# Reviewing a minibinder against a Chloroflexota reverse transcriptase-like protein

A tryptophan in a loop marked the binding site on the target, a reverse transcriptase-like protein from Chloroflexota. All structures here, and every gain, loss or tie, were computed rather than measured.

Target sequence: MIAQHGIESPFQHLTLFADGSLGAHHAGAGVVVVDRWQHIVAVANRTLPVMTNNEAEYAGLLLAMEIAHTLHAEFIEVRLDSEVVVFQMIGRFAVNSPALRQWHQQAAALARHFTKVRYTHIKRERNNIADALAVEASAGREWRTLLPEG

Starting binder: MVYEIDARGREPEELLREMRRIARRSSSGTIVLRTSDNSSAELGRAYSAAFLFLERNRRFKVVVEVYSEDEPSVRTEFVREPRGVRVDRRRIQ

Folding the sequences together gives this model.
């Protein structure tokens, strides 16, 4: 996908929508990846073991950053409808739960791969595709696709 | 042509098979997946079918049309282009 150096990378700047969801037997994470020309360039979800809602939201953030890293993005904005995750990542909230501290530490480690990461809280209504993908994953249906040709 | 599919209560694999049958019989067109937001699962199934179809199909536009009792219906149009999928979202009265 990004094997040809010397061609401007379409993935240098990415906006990623991420969400987590709880189902009866699994949690799920969902991600929609948008390039700077406002095209969806990748979508993914991931089925997860049973966990708390905040943990699932962090898993969504991790999935988003993993995809962005695989695409060799340099500048990313991750949009989430979780105030807890966003405010913990930007340093406004303390991370007192041992479980959330582990997730936070993993997210912070991934963030170091990028020149800049922005975390943005958005309204739930503006995250409906990522939420729907997370719900699919919580039902045990996971998949991903890369949409650019080539 | 416009092909309408009632996606409510149907699994993504079933929807995808029907969408692929349409694509074998027509060179181009629009497929409309009609669903509701009564549950996030209904939306997830419809979006999964749409994206999985668009992964390999560039000849069809896919529309997910969501009925909601409390708000105007929302029509989300997905168009496969070489760079990715362009999205247009509109409320419908």
């Amino acid at each position: 996908m990004i094997a040809q150096h010397g061609i401007e990378s379409p993935f240098q700047h990415l906006t990623l929508f991420a969400d987590g969801s709880l189902g009866a037997h699994h949690a799920g994470a969902g991600v929609v990846v948008v390039d700077r020309w406002q095209h969806i360039v990748a979508v993914a979800n991931r089925t997860l073991p049973v966990m708390t809602n905040n943990e699932a939201e962090y898993a969504g953030l991790l999935l988003a950053m993993e995809i962005a890293h695989t695409l060799h993005a340099e500048f990313i904005e991750v949009r989430l409808d979780s105030e807890v995750v966003v405010f913990q990542m930007i340093g406004r909230f303390a991370v007192n739960s041992p479980a959330l501290r582990q997730w936070h530490q993993q997210a912070a480690a991934l963030a170091r791969h990028f020149t800049k990461v922005r975390y943005t809280h958005i309204k739930r209504e503006r995250n409906n595709i990522a939420d729907a993908l997370a719900v699919e994953a919580s039902a045990g249906r996971e998949w991903r696709t890369l949409l650019p040709e080539g | 042509m416009v092909y309408e599919i009632d996606a409510r209560g149907r699994e993504p694999e079933e929807l995808l098979r029907e969408m692929r049958r349409i694509a074998r019989r027509s060179s181009s067109g629009t497929i409309v997946l009609r669903t509701s937001d009564n549950s996030s699962a209904e939306l997830g199934r419809a979006y999964s079918a749409a994206f999985l179809f668009l992964e390999r199909n560039r000849r069809f536009k896919v529309v997910v049309e969501v009925y909601s009792e409390d708000e105007p219906s929302v029509r989300t149009e997905f168009v496969r282009e070489p760079r990715g999928v362009r999205v247009d979202r509109r409320r419908i009265q």

The binder's second helix lay against that tryptophan, W143, and the target helix bearing I129 and A132. Its last two strands and their connecting loop met target H39, I40 and L147. Each candidate was made from the reference, the best design so far, initially this starting binder.

## 1. L52D, E55D and E81S

Introducing L52D, E55D and E81S was predicted to lower binding sharply. In the second helix, L52 had rested against target W143 and E55 had hydrogen-bonded to target T145. The aspartates kept neither contact, plausibly being too polar for the first and too short for the second. Loop residue S81 still bonded to target H39, but neighboring R80 and P82 lost their bonds to the target backbone.

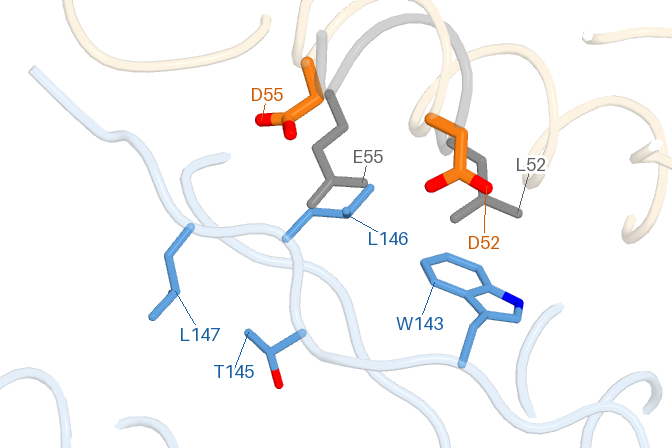
Binder E55D and L52D near target W143 and T145, with old side chains gray, new ones orange and target residues blue. In every panel, a dashed line is a polar contact in that particular model; the description keeps to bonds found in a majority of the models.

## 2. Y47F and S48T

The conservative helix edits Y47F and S48T left modelled binding about as it was, and the reference stood. F47 covered target I129 and A132 without tyrosine's hydroxyl, while T48 preserved serine's hydrogen bond to target W143.

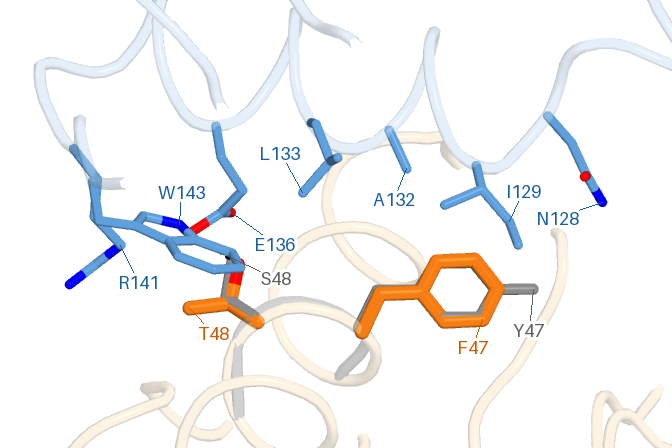
Binder Y47F and S48T beside target I129, A132 and W143.

## 3. S40A, S48K and R83K

S40A, S48K and R83K rendered the binder far less potent than the reference in prediction. Both helix serines gave up their hydroxyls, and their hydrogen bonds to target D131 and W143 vanished. In the loop, R83 had lain against target D35, W37 and H39, whereas K83 only grazed the target. Any of these losses could have contributed.

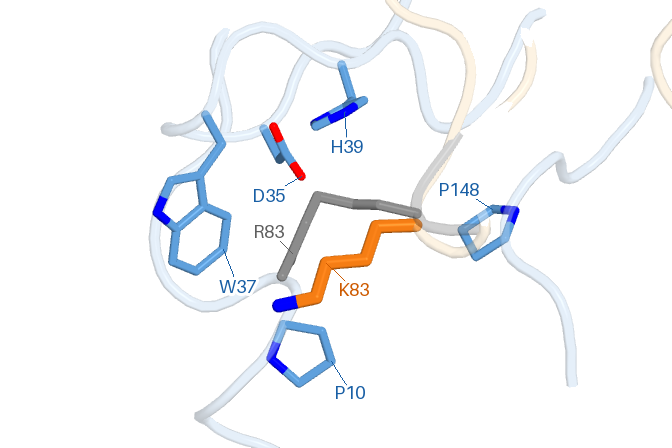
Binder R83K near target D35, W37 and H39.

## 4. V2T, S48T and R89A

The computed outcome of V2T, S48T and R89A was no real change in binding, and none was kept. T48 again hydrogen-bonded to target W143. The strand edits probably had little to disturb: position 2 made no lasting target contact, and A89 lost only arginine's glancing touch on target E125 and N128.

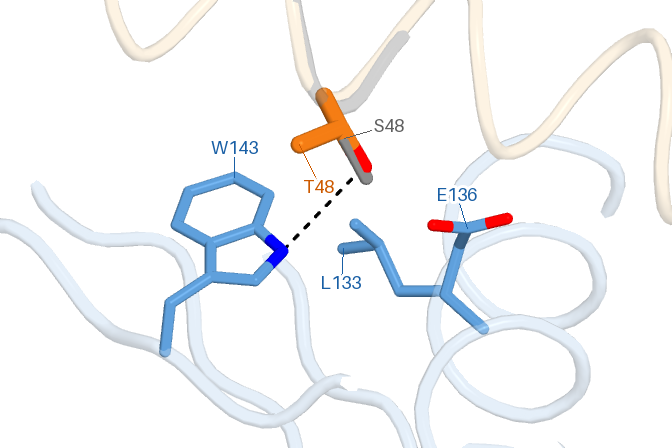
Binder S48T beside target L133, E136 and W143.

## 5. F78K and E81P

The form with F78K and E81P was predicted to perform far worse than the reference. Strand residue F78 had leaned on target I129, and E81 had hydrogen-bonded to target H39. The candidate could not be placed reliably, so its contacts were unknown. A charge beside isoleucine or a proline constraining the loop might have been responsible.

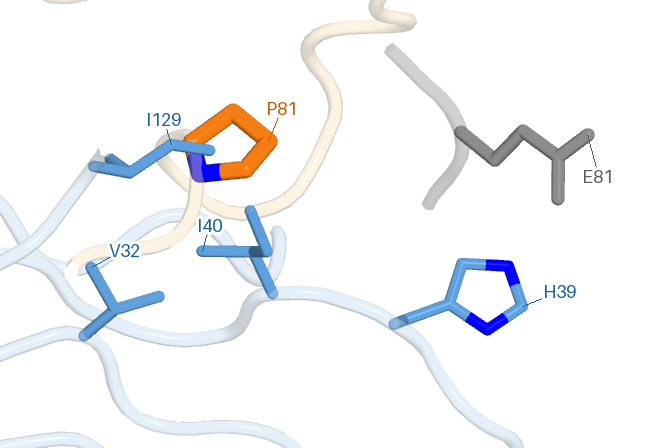
Binder E81P, laid onto the reference pose, near target H39 and I40.

## 6. F51Y and R83F

The model suggested that F51Y and R83F left affinity much lower than before. Helix residue F51 had nestled among target I40, V43, I129 and W143, a hydrophobic setting where a hydroxyl could be costly to bury. F83 removed a positive charge near target D35. With no dependable pose, both explanations remained conjecture.

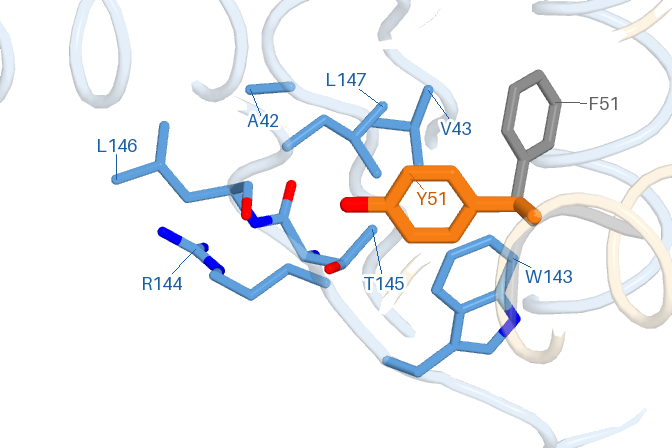
Binder F51Y, laid onto the reference pose, near target V43, W143 and L147.

## 7. R80F and V85F

Introducing R80F and V85F lowered predicted binding greatly. Both original strand residues had contacted target L147, with R80 also bonding to its backbone and V85 pairing backbones with target I40. The new arrangement was uncertain, but two rings may have crowded this space, and phenylalanine lacks arginine's side-chain hydrogen-bond donors.

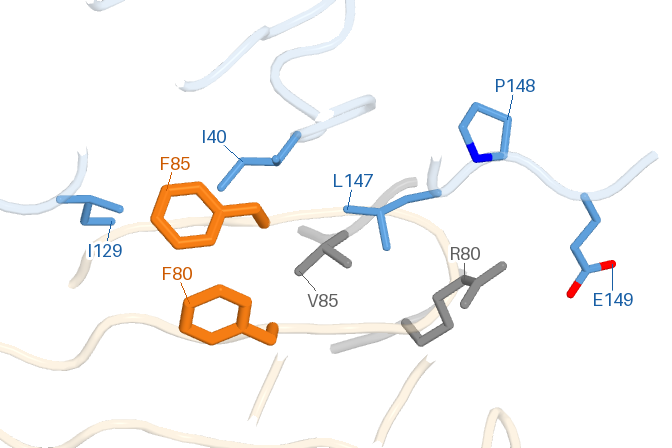
Binder V85F and R80F, laid onto the reference pose, near target I40 and L147.

## 8. S48K and R83K

The lysine edits S48K and R83K weakened modelled binding. K48 touched target W143 without serine's hydrogen bond, and K83, lacking arginine's flat guanidinium group, lost target D35 and W37. Candidate 3 differed only by S40A and fared worse still, suggesting that the bond from binder S40 to target D131 mattered, at least alongside these lysines.

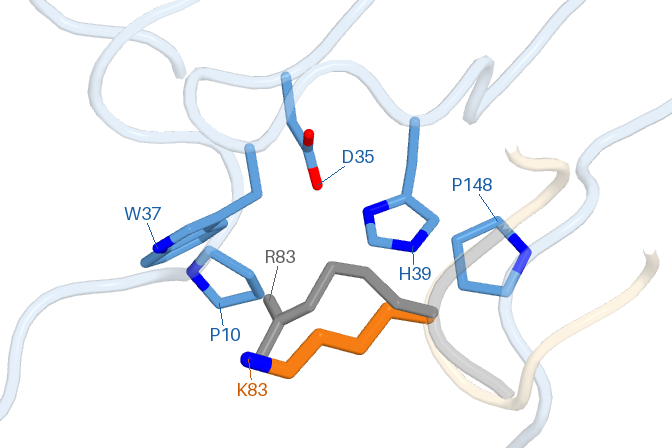
Binder R83K with target D35, W37, H39 and P148.

## 9. Y47W and R80F

Y47W and R80F made the binder's expected potency far lower than the reference's. No trustworthy placement emerged. Tryptophan may have been too bulky where Y47 had met target I129 and A132, or F80 may have forfeited the bond to target L147. R80F had now featured in two large losses, though never alone.

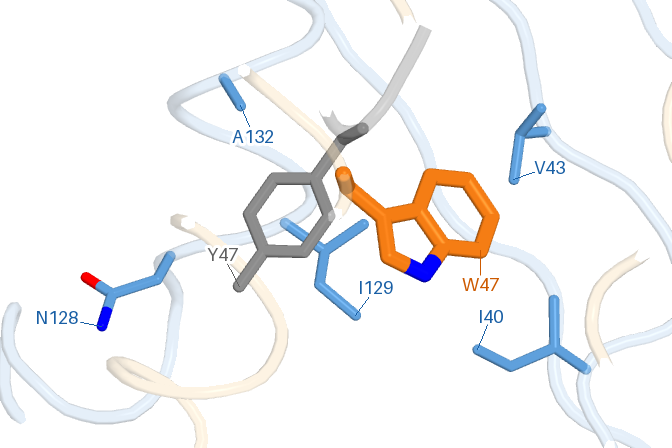
Binder Y47W near target N128, I129 and A132.

## 10. S48H, R80Q and V85A

The predicted outcome of S48H, R80Q and V85A was a loss of binding. H48 bonded to target E136 as well as W143, but the shorter Q80 and A85 let go of target L147. The binder shifted, and its backbone pairing with target I40 disappeared. Losses along the strands seemingly outweighed the new contacts.

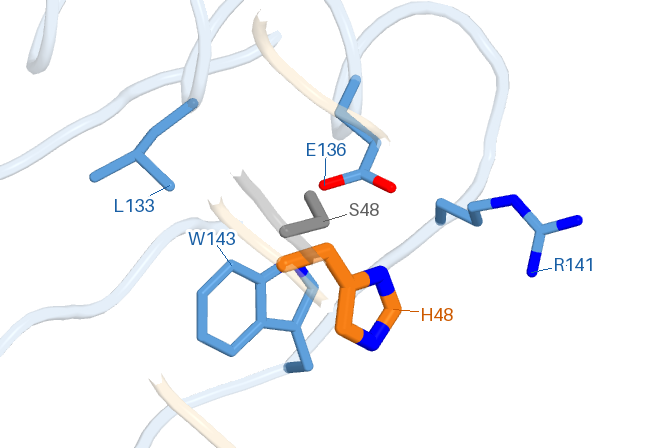
Binder S48H beside target E136 and W143.

## 11. F51L, R83S and V85I

The form carrying F51L, R83S and V85I performed far worse than the reference in the model. L51 retained target W143 but lost I40, V43 and I129, suggesting that leucine underfilled the pocket. S83 traded arginine's broad contact for a hydrogen bond to target H39, while I85 preserved valine's contacts.

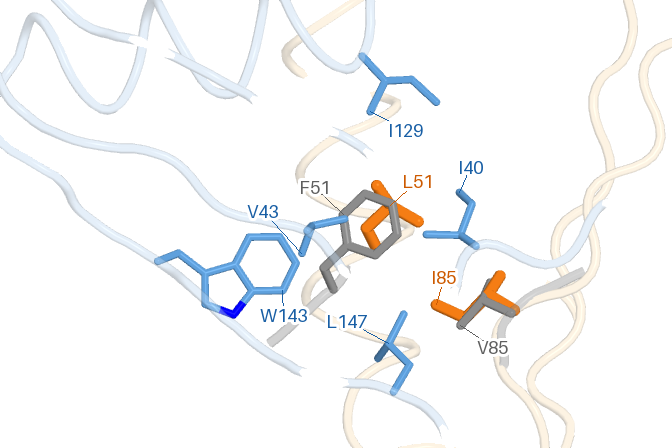
Binder F51L and V85I among target I40, V43, I129, W143 and L147.

## 12. F51L, L52F and E81R

The model suggested that F51L, L52F and E81R left affinity lower than before. L51 again reached only part of the pocket, this time target I129. F52 met target W143 as leucine had, and R81 touched target H39 without glutamate's hydrogen bond. Farther away, binder E11 lost its salt bridge to target R141.

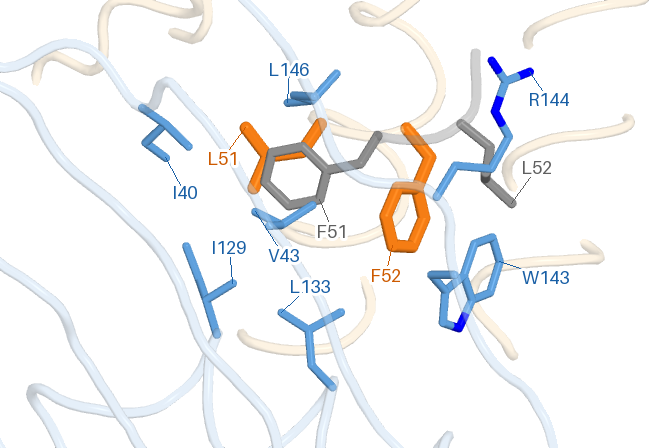
Binder F51L and L52F near target I129 and W143.

## 13. L52F, F78W and R83L

Introducing L52F, F78W and R83L was predicted to cut binding steeply. Larger rings replaced the side chains facing target W143 and I129, and leucine removed the charge near target D35. Crowding or lost polar contact was plausible, but the pose was too uncertain to tell.

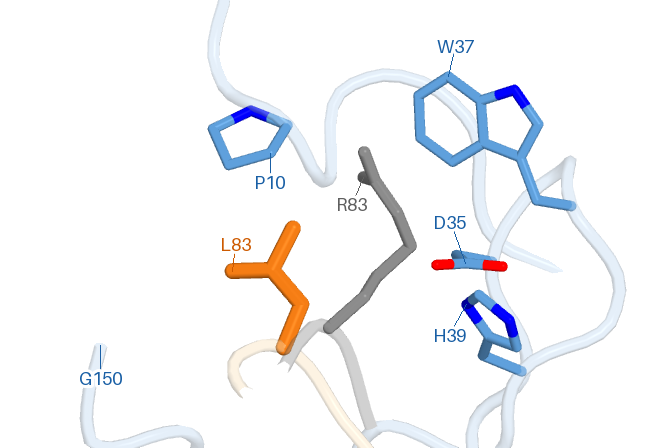
Binder R83L near target D35, W37 and H39.

## 14. Y47F and V74T

The helix edit Y47F and strand edit V74T strengthened predicted binding, and this candidate became the reference. F47 kept tyrosine's contacts with target I129 and A132, position 74 made no steady contact before or after, and binder F78 left target I129. Phenylalanine may have suited that nonpolar patch, yet Y47F had only tied when paired with S48T. The contacts did not explain the gain.

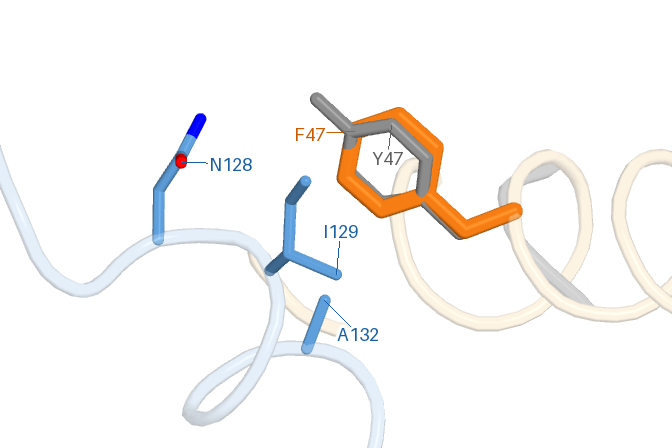
Binder Y47F beside target N128, I129 and A132.

## 15. E81T, R86I and R91V

E81T, R86I and R91V rendered the binder more potent in prediction than the new reference, and all were kept. T81 preserved glutamate's hydrogen bond to target H39. On the last strand, I86 lay against that histidine without arginine's hydrogen bond, and position 91 stayed out of steady contact. Binder V87 gained target I129, while binder R58 lost its salt bridge to target E149, and binder R83 no longer nestled against target D35, though the pair was salt-bridged. The beta-branched side chains may have steadied the strand and loop, but no edit was isolated.

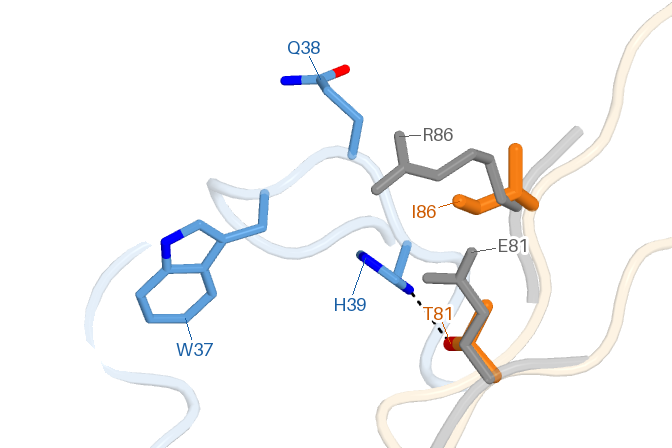
Binder E81T and R86I beside target W37, Q38 and H39.

## What the predictions favored

Candidate 15 was the best overall, carrying Y47F, V74T, E81T, R86I and R91V, and was predicted to bind better than the start.

Final binder: MVYEIDARGREPEELLREMRRIARRSSSGTIVLRTSDNSSAELGRAFSAAFLFLERNRRFKVVVEVYSEDEPSTRTEFVRTPRGVIVDRRVIQ

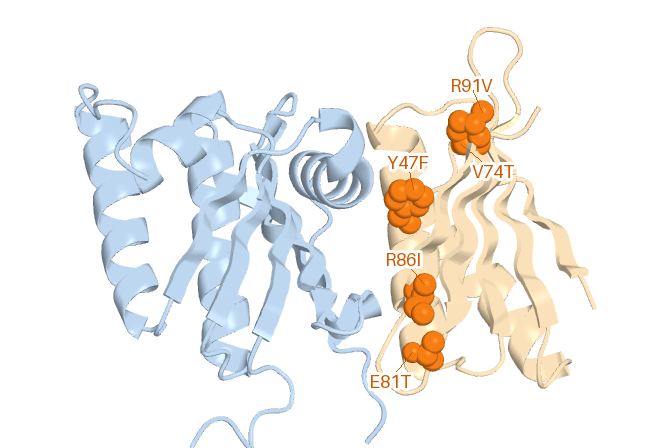
The final complex, with the target pale blue, the binder pale orange and side chains differing from the start as orange spheres.

On the binder's second helix, the predictions favored F51 in the hydrophobic pocket beside target W143, nonpolar L52 against that tryptophan, and serine or threonine at 48 to hydrogen-bond with it. Position 47 suited phenylalanine or tyrosine, while binder S40 and E55 supplied polar links to target D131 and T145.

Along the strands and loop, they favored binder R80 reaching the backbone of target L147, V85 pairing with target I40, and arginine at 83 spanning target D35, W37 and H39. The best design also set T81 and I86 against target H39.

Changes to avoid, judged mostly from combined edits, were aspartates at binder positions 52 and 55, alanine at 40, lysine at 48, leucine or tyrosine at 51, rings or shortened side chains at 80 and 85, and replacement of R83.